Nanobody design against a cytochrome c-type biogenesis protein H Ig-like domain

The target was the cytochrome c-type biogenesis protein H Ig-like domain-containing protein from Ectothiorhodospiraceae.

Target sequence: MYRLLSALMFTALLAACGGNTASDTGVSGTVSIDPQLTERVSADDTVFIFARLPEGPPMPLAILRLQVSDLPYEFQLDDSQAMTDMTLSSADRVVVVARVSRTGQAMPSPGDLEGQSGTVSTGSQGLEIVIDRVIR

Starting nanobody, numbered sequentially: EVQLVESGGGLVQPGGSLTLSCAASGFTFSSANMAWYRQAPGKKRELVAGIYKIGIPFYMDSVKGRFTISRDNAKNSVYLQMNSLRAEDTAVYYCAAVLYVGGRFTQYWGQGTLVTVSS

Co-folded model of the target and the binder:
């Protein structure tokens, strides 16, 4: 019985039916802050989480706003946040950036904190992004 | 029906300033990302600046520091303040709205307003 139910074929068929569309249009994961940097921030400081192209215009393809007190945060970025026809789903590869803004402004300023995913494929899930550097 | 109506274009000298306005109707304005594009003669339409529904502006490098985008959700309007204008800013400027409906991105355009920077 267990060996027949472990007919992973059967489970694979269910995964094939349900699994091929769920998050291939966006990116998701978790943002946290390096404990060594927590003294540099206040709970009310703004955090931006956004996706951008690895090269070309640095425009966010999707962006979220939250506060340091929300960290660690499980995020989802998708096309519902698009500004232009350059959407997450239209890009093959993106960089996910998390930034603590001391001013609440989207533009980076010296002293802001940042972490990045590196270049990842669109549709990536379970990204782990640590805010671990100070912008100069 | 979605409508975007630009105004405020005109002739201005280099170094001058101009404010463009875009009045929007036919959709929930506060739910849309808004942008300004421009198209110079013989060139493709290009993004100039955008403002996300969460109020965050974004600028292309060619206009950063000179142009300011803003929105007024109570007036269903988006604005572009253009300072320190140069001849290269001469273009038709278009307002655009972005909506995500039925799992699809949809972009709407106004008819444009001409800005000419010339001595």
């Amino acid at each position: 019985m267990y060996r027949l139910l472990s007919a992973l074929m059967f489970t694979a068929l269910l995964a094939a039916c349900g699994g091929n569309t769920a998050s291939d249009t966006g990116v998701s994961g978790t943002v946290s802050i390096d404990p060594q940097l927590t003294e540099r921030v206040s709970a009310d400081d703004t955090v931006f989480i956004f996706a951008r192209l690895p090269e070309g215009p640095p425009m966010p393809l999707a962006i979220l706003r939250l506060q340091v007190s929300d960290l660690p945060y499980e995020f989802q970025l998708d096309d519902s946040q698009a500004m232009t026809d350059m959407t997450l789903s239209s890009a093959d590869r993106v960089v996910v950036v998390a930034r603590v803004s001391r001013t609440g402004q989207a533009m980076p300023s010296p002293g802001d904190l940042e972490g990045q995913s590196g270049t990842v494929s669109t549709g990536s899930q379970g990204l782990e992004i640590v805010i671990d550097r100070v912008i100069r | 029906e979605v409508q975007l109506v630009e105004s405020g274009g005109g002739l201005v000298q280099p170094g001058g300033s101009l404010t463009l306005s875009c009045a929007a109707s036919g959709f929930t304005f506060s739910s849309a990302n808004m942008a300004w594009y421009r198209q110079a003669p013989g060139k493709k339409r290009e993004l100039v600046a955008g403002i996300y529904k969460i109020g965050i502006p974004f600028y292309m490098d060619s206009v950063k520091g000179r142009f300011t985008i803003s929105r007024d959700n109570a007036k269903n309007s988006v604005y572009l303040q253009m300072n320190s204008l140069r001849a290269e800013d001469t273009a038709v400027y278009y307002c655009a709205a972005v909506l995500y409906v039925g799992g699809r991105f949809t972009q709407y355009w106004g008819q444009g307003t001409l800005v000419t920077v010339s001595s």

All structures and binding effects described here were computed rather than measured.

Trial 1. Two edits, I to V at position 56 in CDR2 and F to N at position 105 in CDR3, strengthened predicted binding. V56 kept isoleucine's contacts with target F48 and A106 and added I63. N105 traded packing against target A82, T84 and D85 for a hydrogen bond to the D79 backbone, while binder V98 gained target T84. Neither edit could be credited alone, and both entered the baseline, the best design so far.

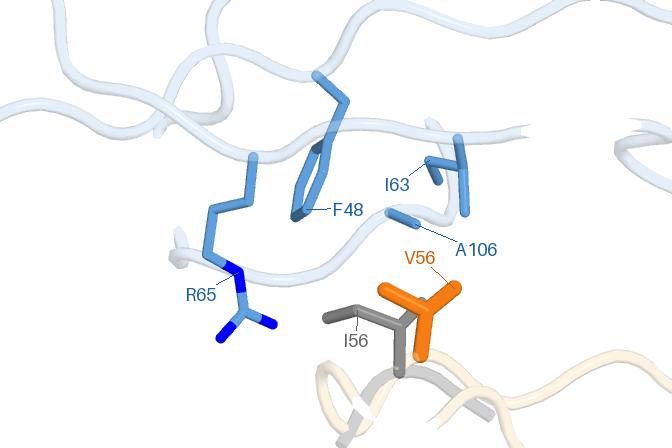
I to V at position 56 near target F48, I63 and A106, with the old side chain gray, the new one orange and target residues blue. Throughout, dashed lines are the polar contacts of just the one model drawn; some don't hold up in repeat predictions, and the text doesn't count them.

Trial 2. With M to L at position 34 in CDR1 and F to R at position 58 in CDR2, the design ranked far worse. M34 had only grazed target M83, whereas F58 had rested against P58, M59 and M83. A charge may suit that nonpolar patch poorly, but the edits came together and no reliable complex was modelled. Both were dropped.

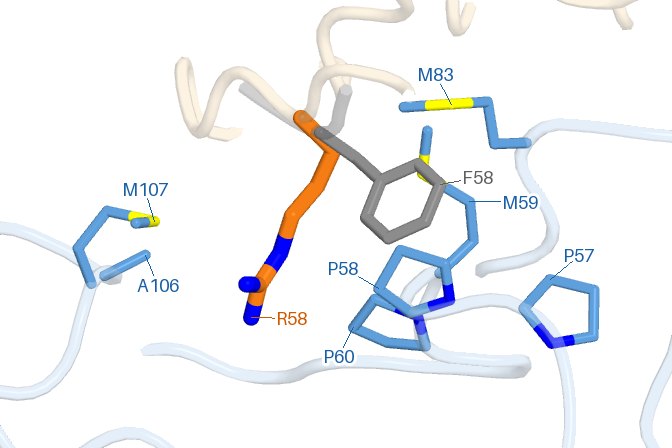
F to R at position 58, beside target P58, M59, P60 and M83.

Trial 3. N to K at position 105 made predicted binding much weaker and was discarded. Lysine formed a salt bridge with target D85 in place of the backbone hydrogen bond to D79. Binder F58 also lost target P58, and binder V98 lost T84. The charge pair apparently could not repay those losses.

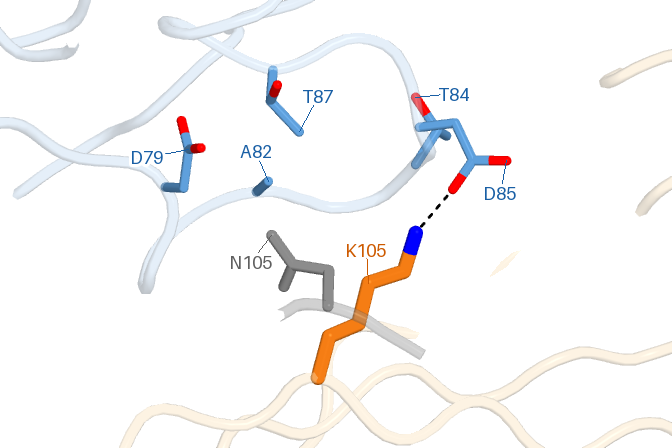
N to K at position 105, with target D79, T84 and D85.

Trial 4. I to W at position 54 in CDR2 ranked worse, so isoleucine stayed. Tryptophan still lay against target I63 and R65, but its backbone lacked the hydrogen bond to R65, and binder V56 lost I63. The bulky ring may have nudged the loop out of place.

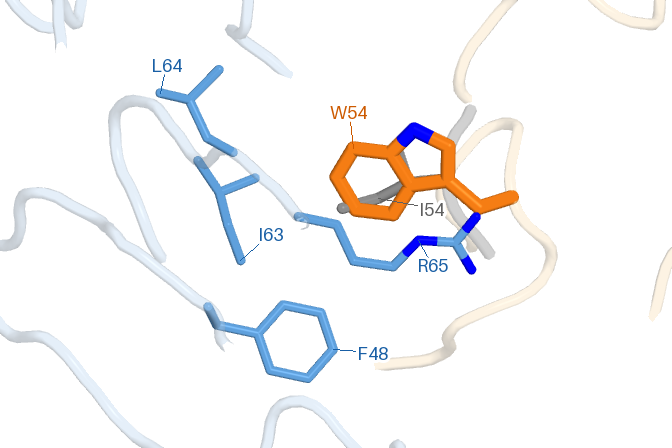
I to W at position 54, near target F48, I63 and R65.

Trial 5. Predicted binding was far weaker after I to T at position 54, which was also rejected. This time the backbone hydrogen bond survived, but packing against target I63 and R65 vanished, as did the contact of binder V98 with T84. Threonine was probably too small and polar to cover this strand.

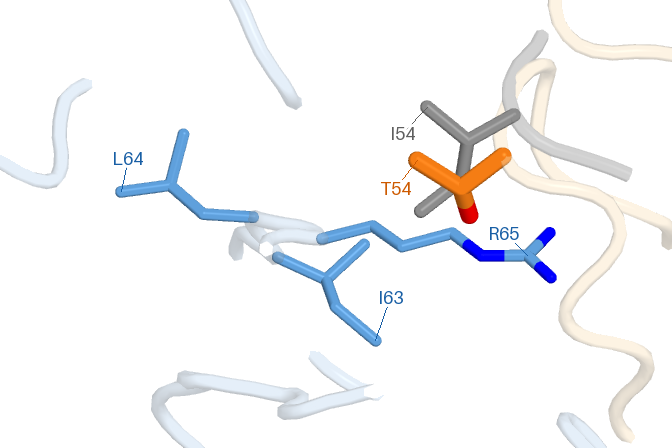
I to T at position 54, alongside target I63, L64 and R65.

Trial 6. F to Y at position 58 ranked better and joined the baseline. The ring stayed on target P58 and M59 and touched P60 instead of M83. Aromatic rings stack well on proline, so a better seat on this loop was a plausible cause. No hydrogen bond appeared for the added hydroxyl.

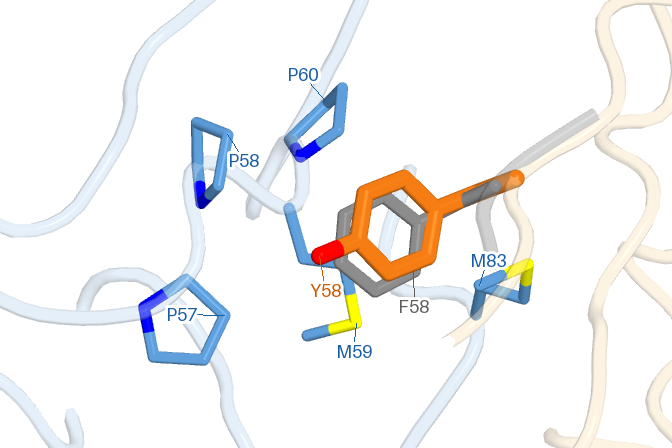
F to Y at position 58, with target P58, M59, P60 and M83.

Trial 7. Y to F at position 52 in CDR2 weakened predicted binding. Phenylalanine preserved the packing against target P60, I63 and M83 but lost the hydrogen bond to the P60 backbone. That pointed to the hydroxyl as a useful anchor, and tyrosine was retained.

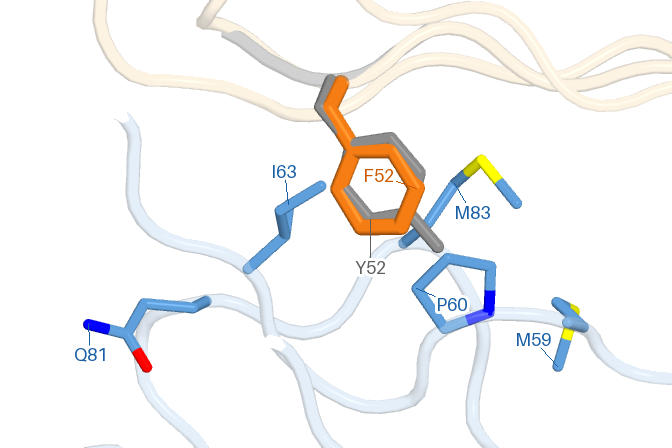
Y to F at position 52, among target P60, I63 and M83.

Trial 8. Pairing Y to L at position 52 with V to F at position 56 gave a design that ranked far worse and was set aside. Its placement on the target was too uncertain to read contacts. Leucine lacks tyrosine's ring and hydroxyl, and phenylalanine might have crowded target F48, but either explanation remained a guess.

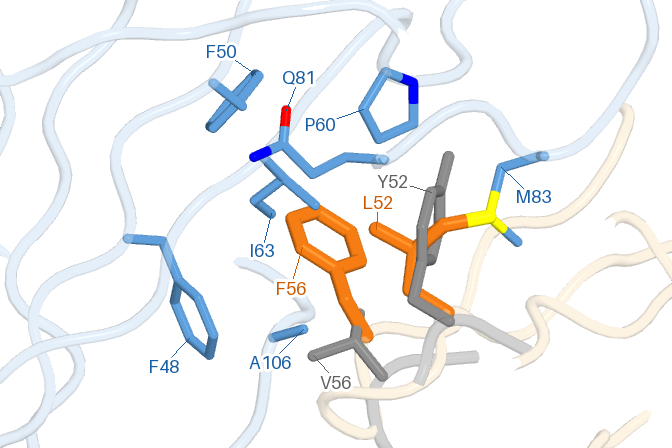
Y to L at position 52 and V to F at position 56, near target F48, P60, I63 and M83.

Trial 9. V to L at position 56 ranked worse, leaving valine in place. Leucine touched only target A106, giving up F48 and I63. Since both side chains are hydrophobic, shape probably mattered, with valine's compact branch next to the backbone fitting more snugly.

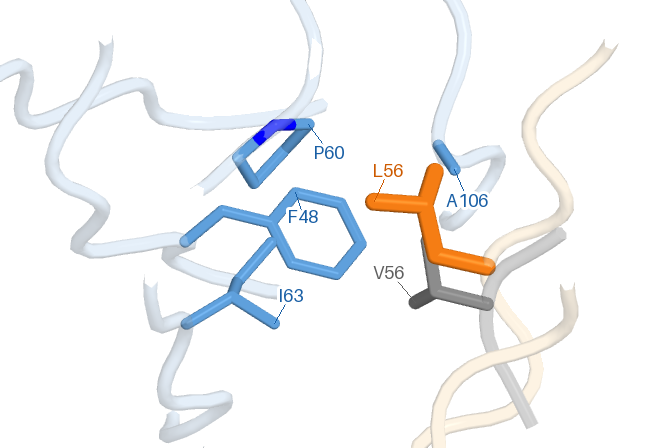
V to L at position 56, with target F48, I63 and A106.

Trial 10. Y to F at position 58, together with Q to K at position 107 in CDR3, left predicted binding much weaker. Q107 had hardly reached the target, while K107 made a salt bridge with D85. However, F58 held only target M59, binder N33 stopped packing against A82, and binder V98 lost M83 and T84. Trial 6 suggested that undoing the tyrosine explained some of the drop, but lysine's share was unclear. Neither edit was kept.

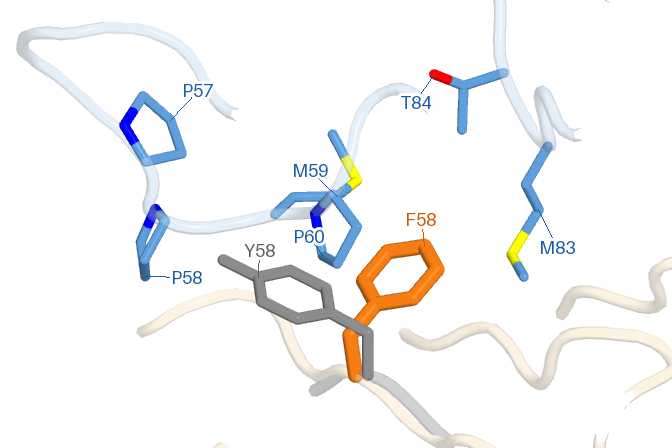
Y to F at position 58, beside target P58, M59 and P60.

Trial 11. G to A at position 50 in CDR2 ranked far worse, and glycine stayed. It had made only marginal contact with target M83, and the alanine variant yielded no trustworthy binding arrangement. The contacts did not explain so large an effect, though there may have been no room for a methyl group.

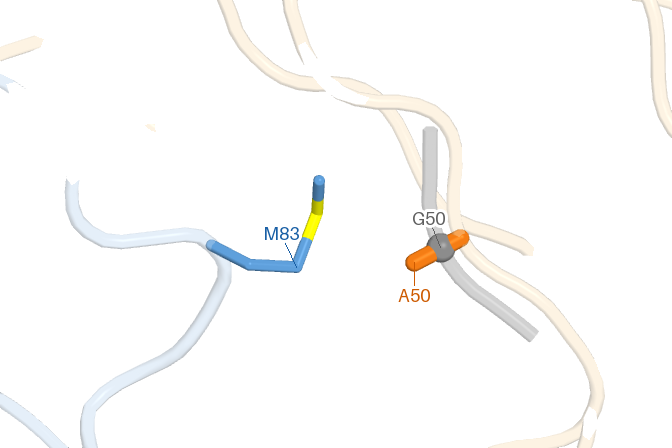
G to A at position 50, next to target M83.

Trial 12. After V to N at position 98 in CDR3, predicted binding was essentially unchanged. Asparagine kept the packing against target M83 and T84 and added a hydrogen bond to the T84 backbone. Binder N105 moved its hydrogen bond from target D79 to T84 and touched T87, while binder Q107 met D85. The cost of burying a polar group may have cancelled these gains. The baseline kept valine.

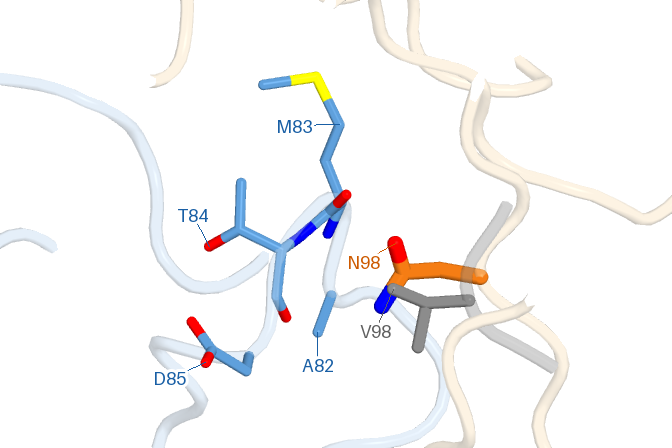
V to N at position 98, near target M83, T84 and D85.

Trial 13. The combination of G to F at position 50 and Y to L at position 52 ranked far worse and was abandoned. No dependable model of the complex emerged. Trials 7 and 11 suggested that both positions were sensitive, so either edit could have been responsible.

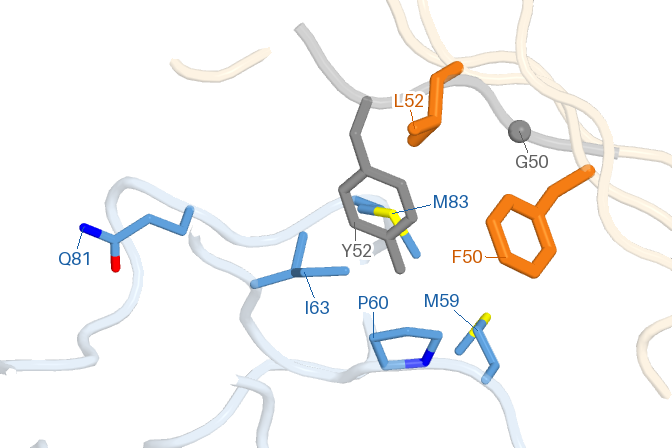
G to F at position 50 and Y to L at position 52, with target P60, I63 and M83.

Trial 14. N to H at position 105 gave weaker predicted binding and was not adopted. Histidine leaned on target T87 but made no hydrogen bond to the D79 backbone. As with lysine, the larger side chain seemed a poorer match for this loop than asparagine's short amide.

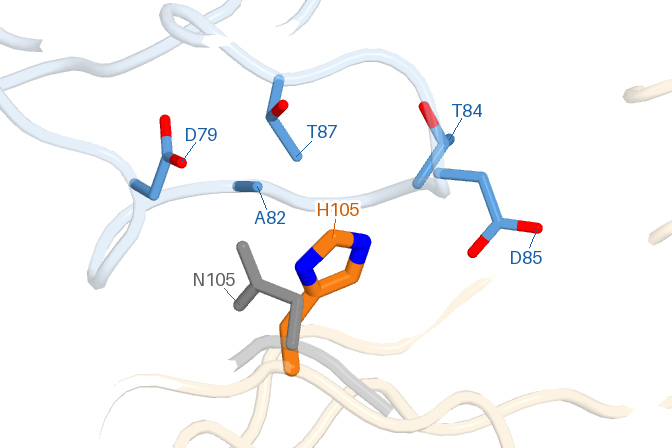
N to H at position 105, near target D79, D85 and T87.

Trial 15. N to S at position 33 in CDR1 strengthened predicted binding and was kept. Serine retained the hydrogen bond to the target A82 backbone and the packing against M83, but gave up the bond to Q81 and the packing against A82. Binder Y52 now touched A82, and binder K53 hydrogen-bonded to the target S80 backbone, although binder V56 lost A106. The smaller residue may have let its neighbours settle closer to this loop.

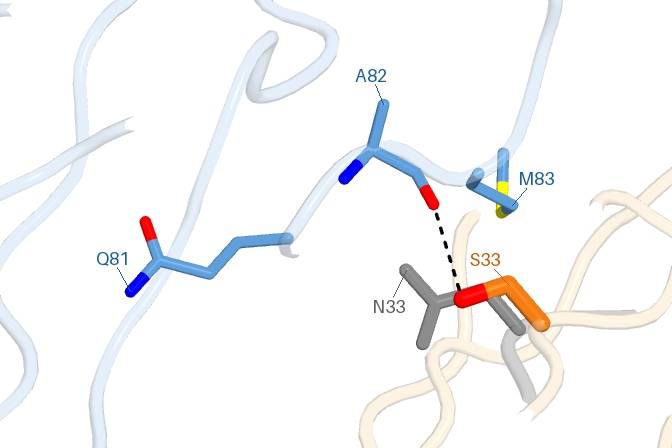
N to S at position 33, beside target Q81, A82 and M83.

The best design overall carried S33, V56, Y58 and N105. It ranked far better than the start, and its interface was predicted with confidence.

Final sequence: EVQLVESGGGLVQPGGSLTLSCAASGFTFSSASMAWYRQAPGKKRELVAGIYKIGVPYYMDSVKGRFTISRDNAKNSVYLQMNSLRAEDTAVYYCAAVLYVGGRNTQYWGQGTLVTVSS

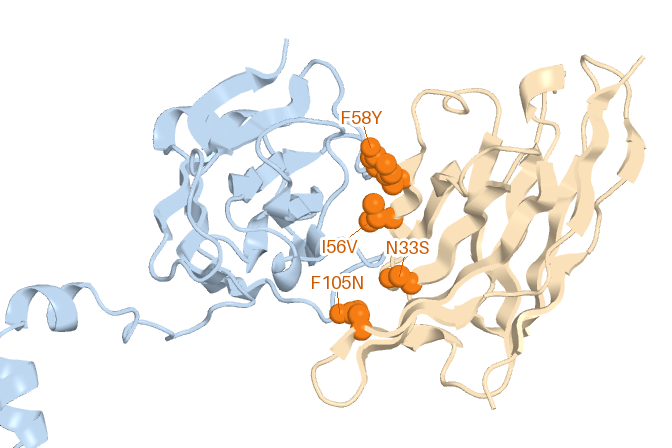
The final complex, with the target pale blue, the binder pale orange and side chains that differ from the start as orange spheres.

For this target, the predictions favored a closely fitted CDR2 over the mostly nonpolar surface. That meant tyrosine at 52 to bond with the target P60 backbone, tyrosine at 58 against P58 to P60, isoleucine at 54 along I63 to R65, and compact valine at 56 against F48 and I63. On the target loop from D79 to T84, they favored small, neutral hydrogen-bonding residues, serine at 33 and asparagine at 105, accompanied by binder K53 and Y100. Position 98 accepted valine or asparagine.

The predictions argued against enlarging binder G50, adding bulk at 54 or 56, making 54 small and polar, or removing either tyrosine hydroxyl at 52 and 58. They also disfavored reaching for target D85 with lysine, since both designs that formed that salt bridge lost other contacts and ranked far worse.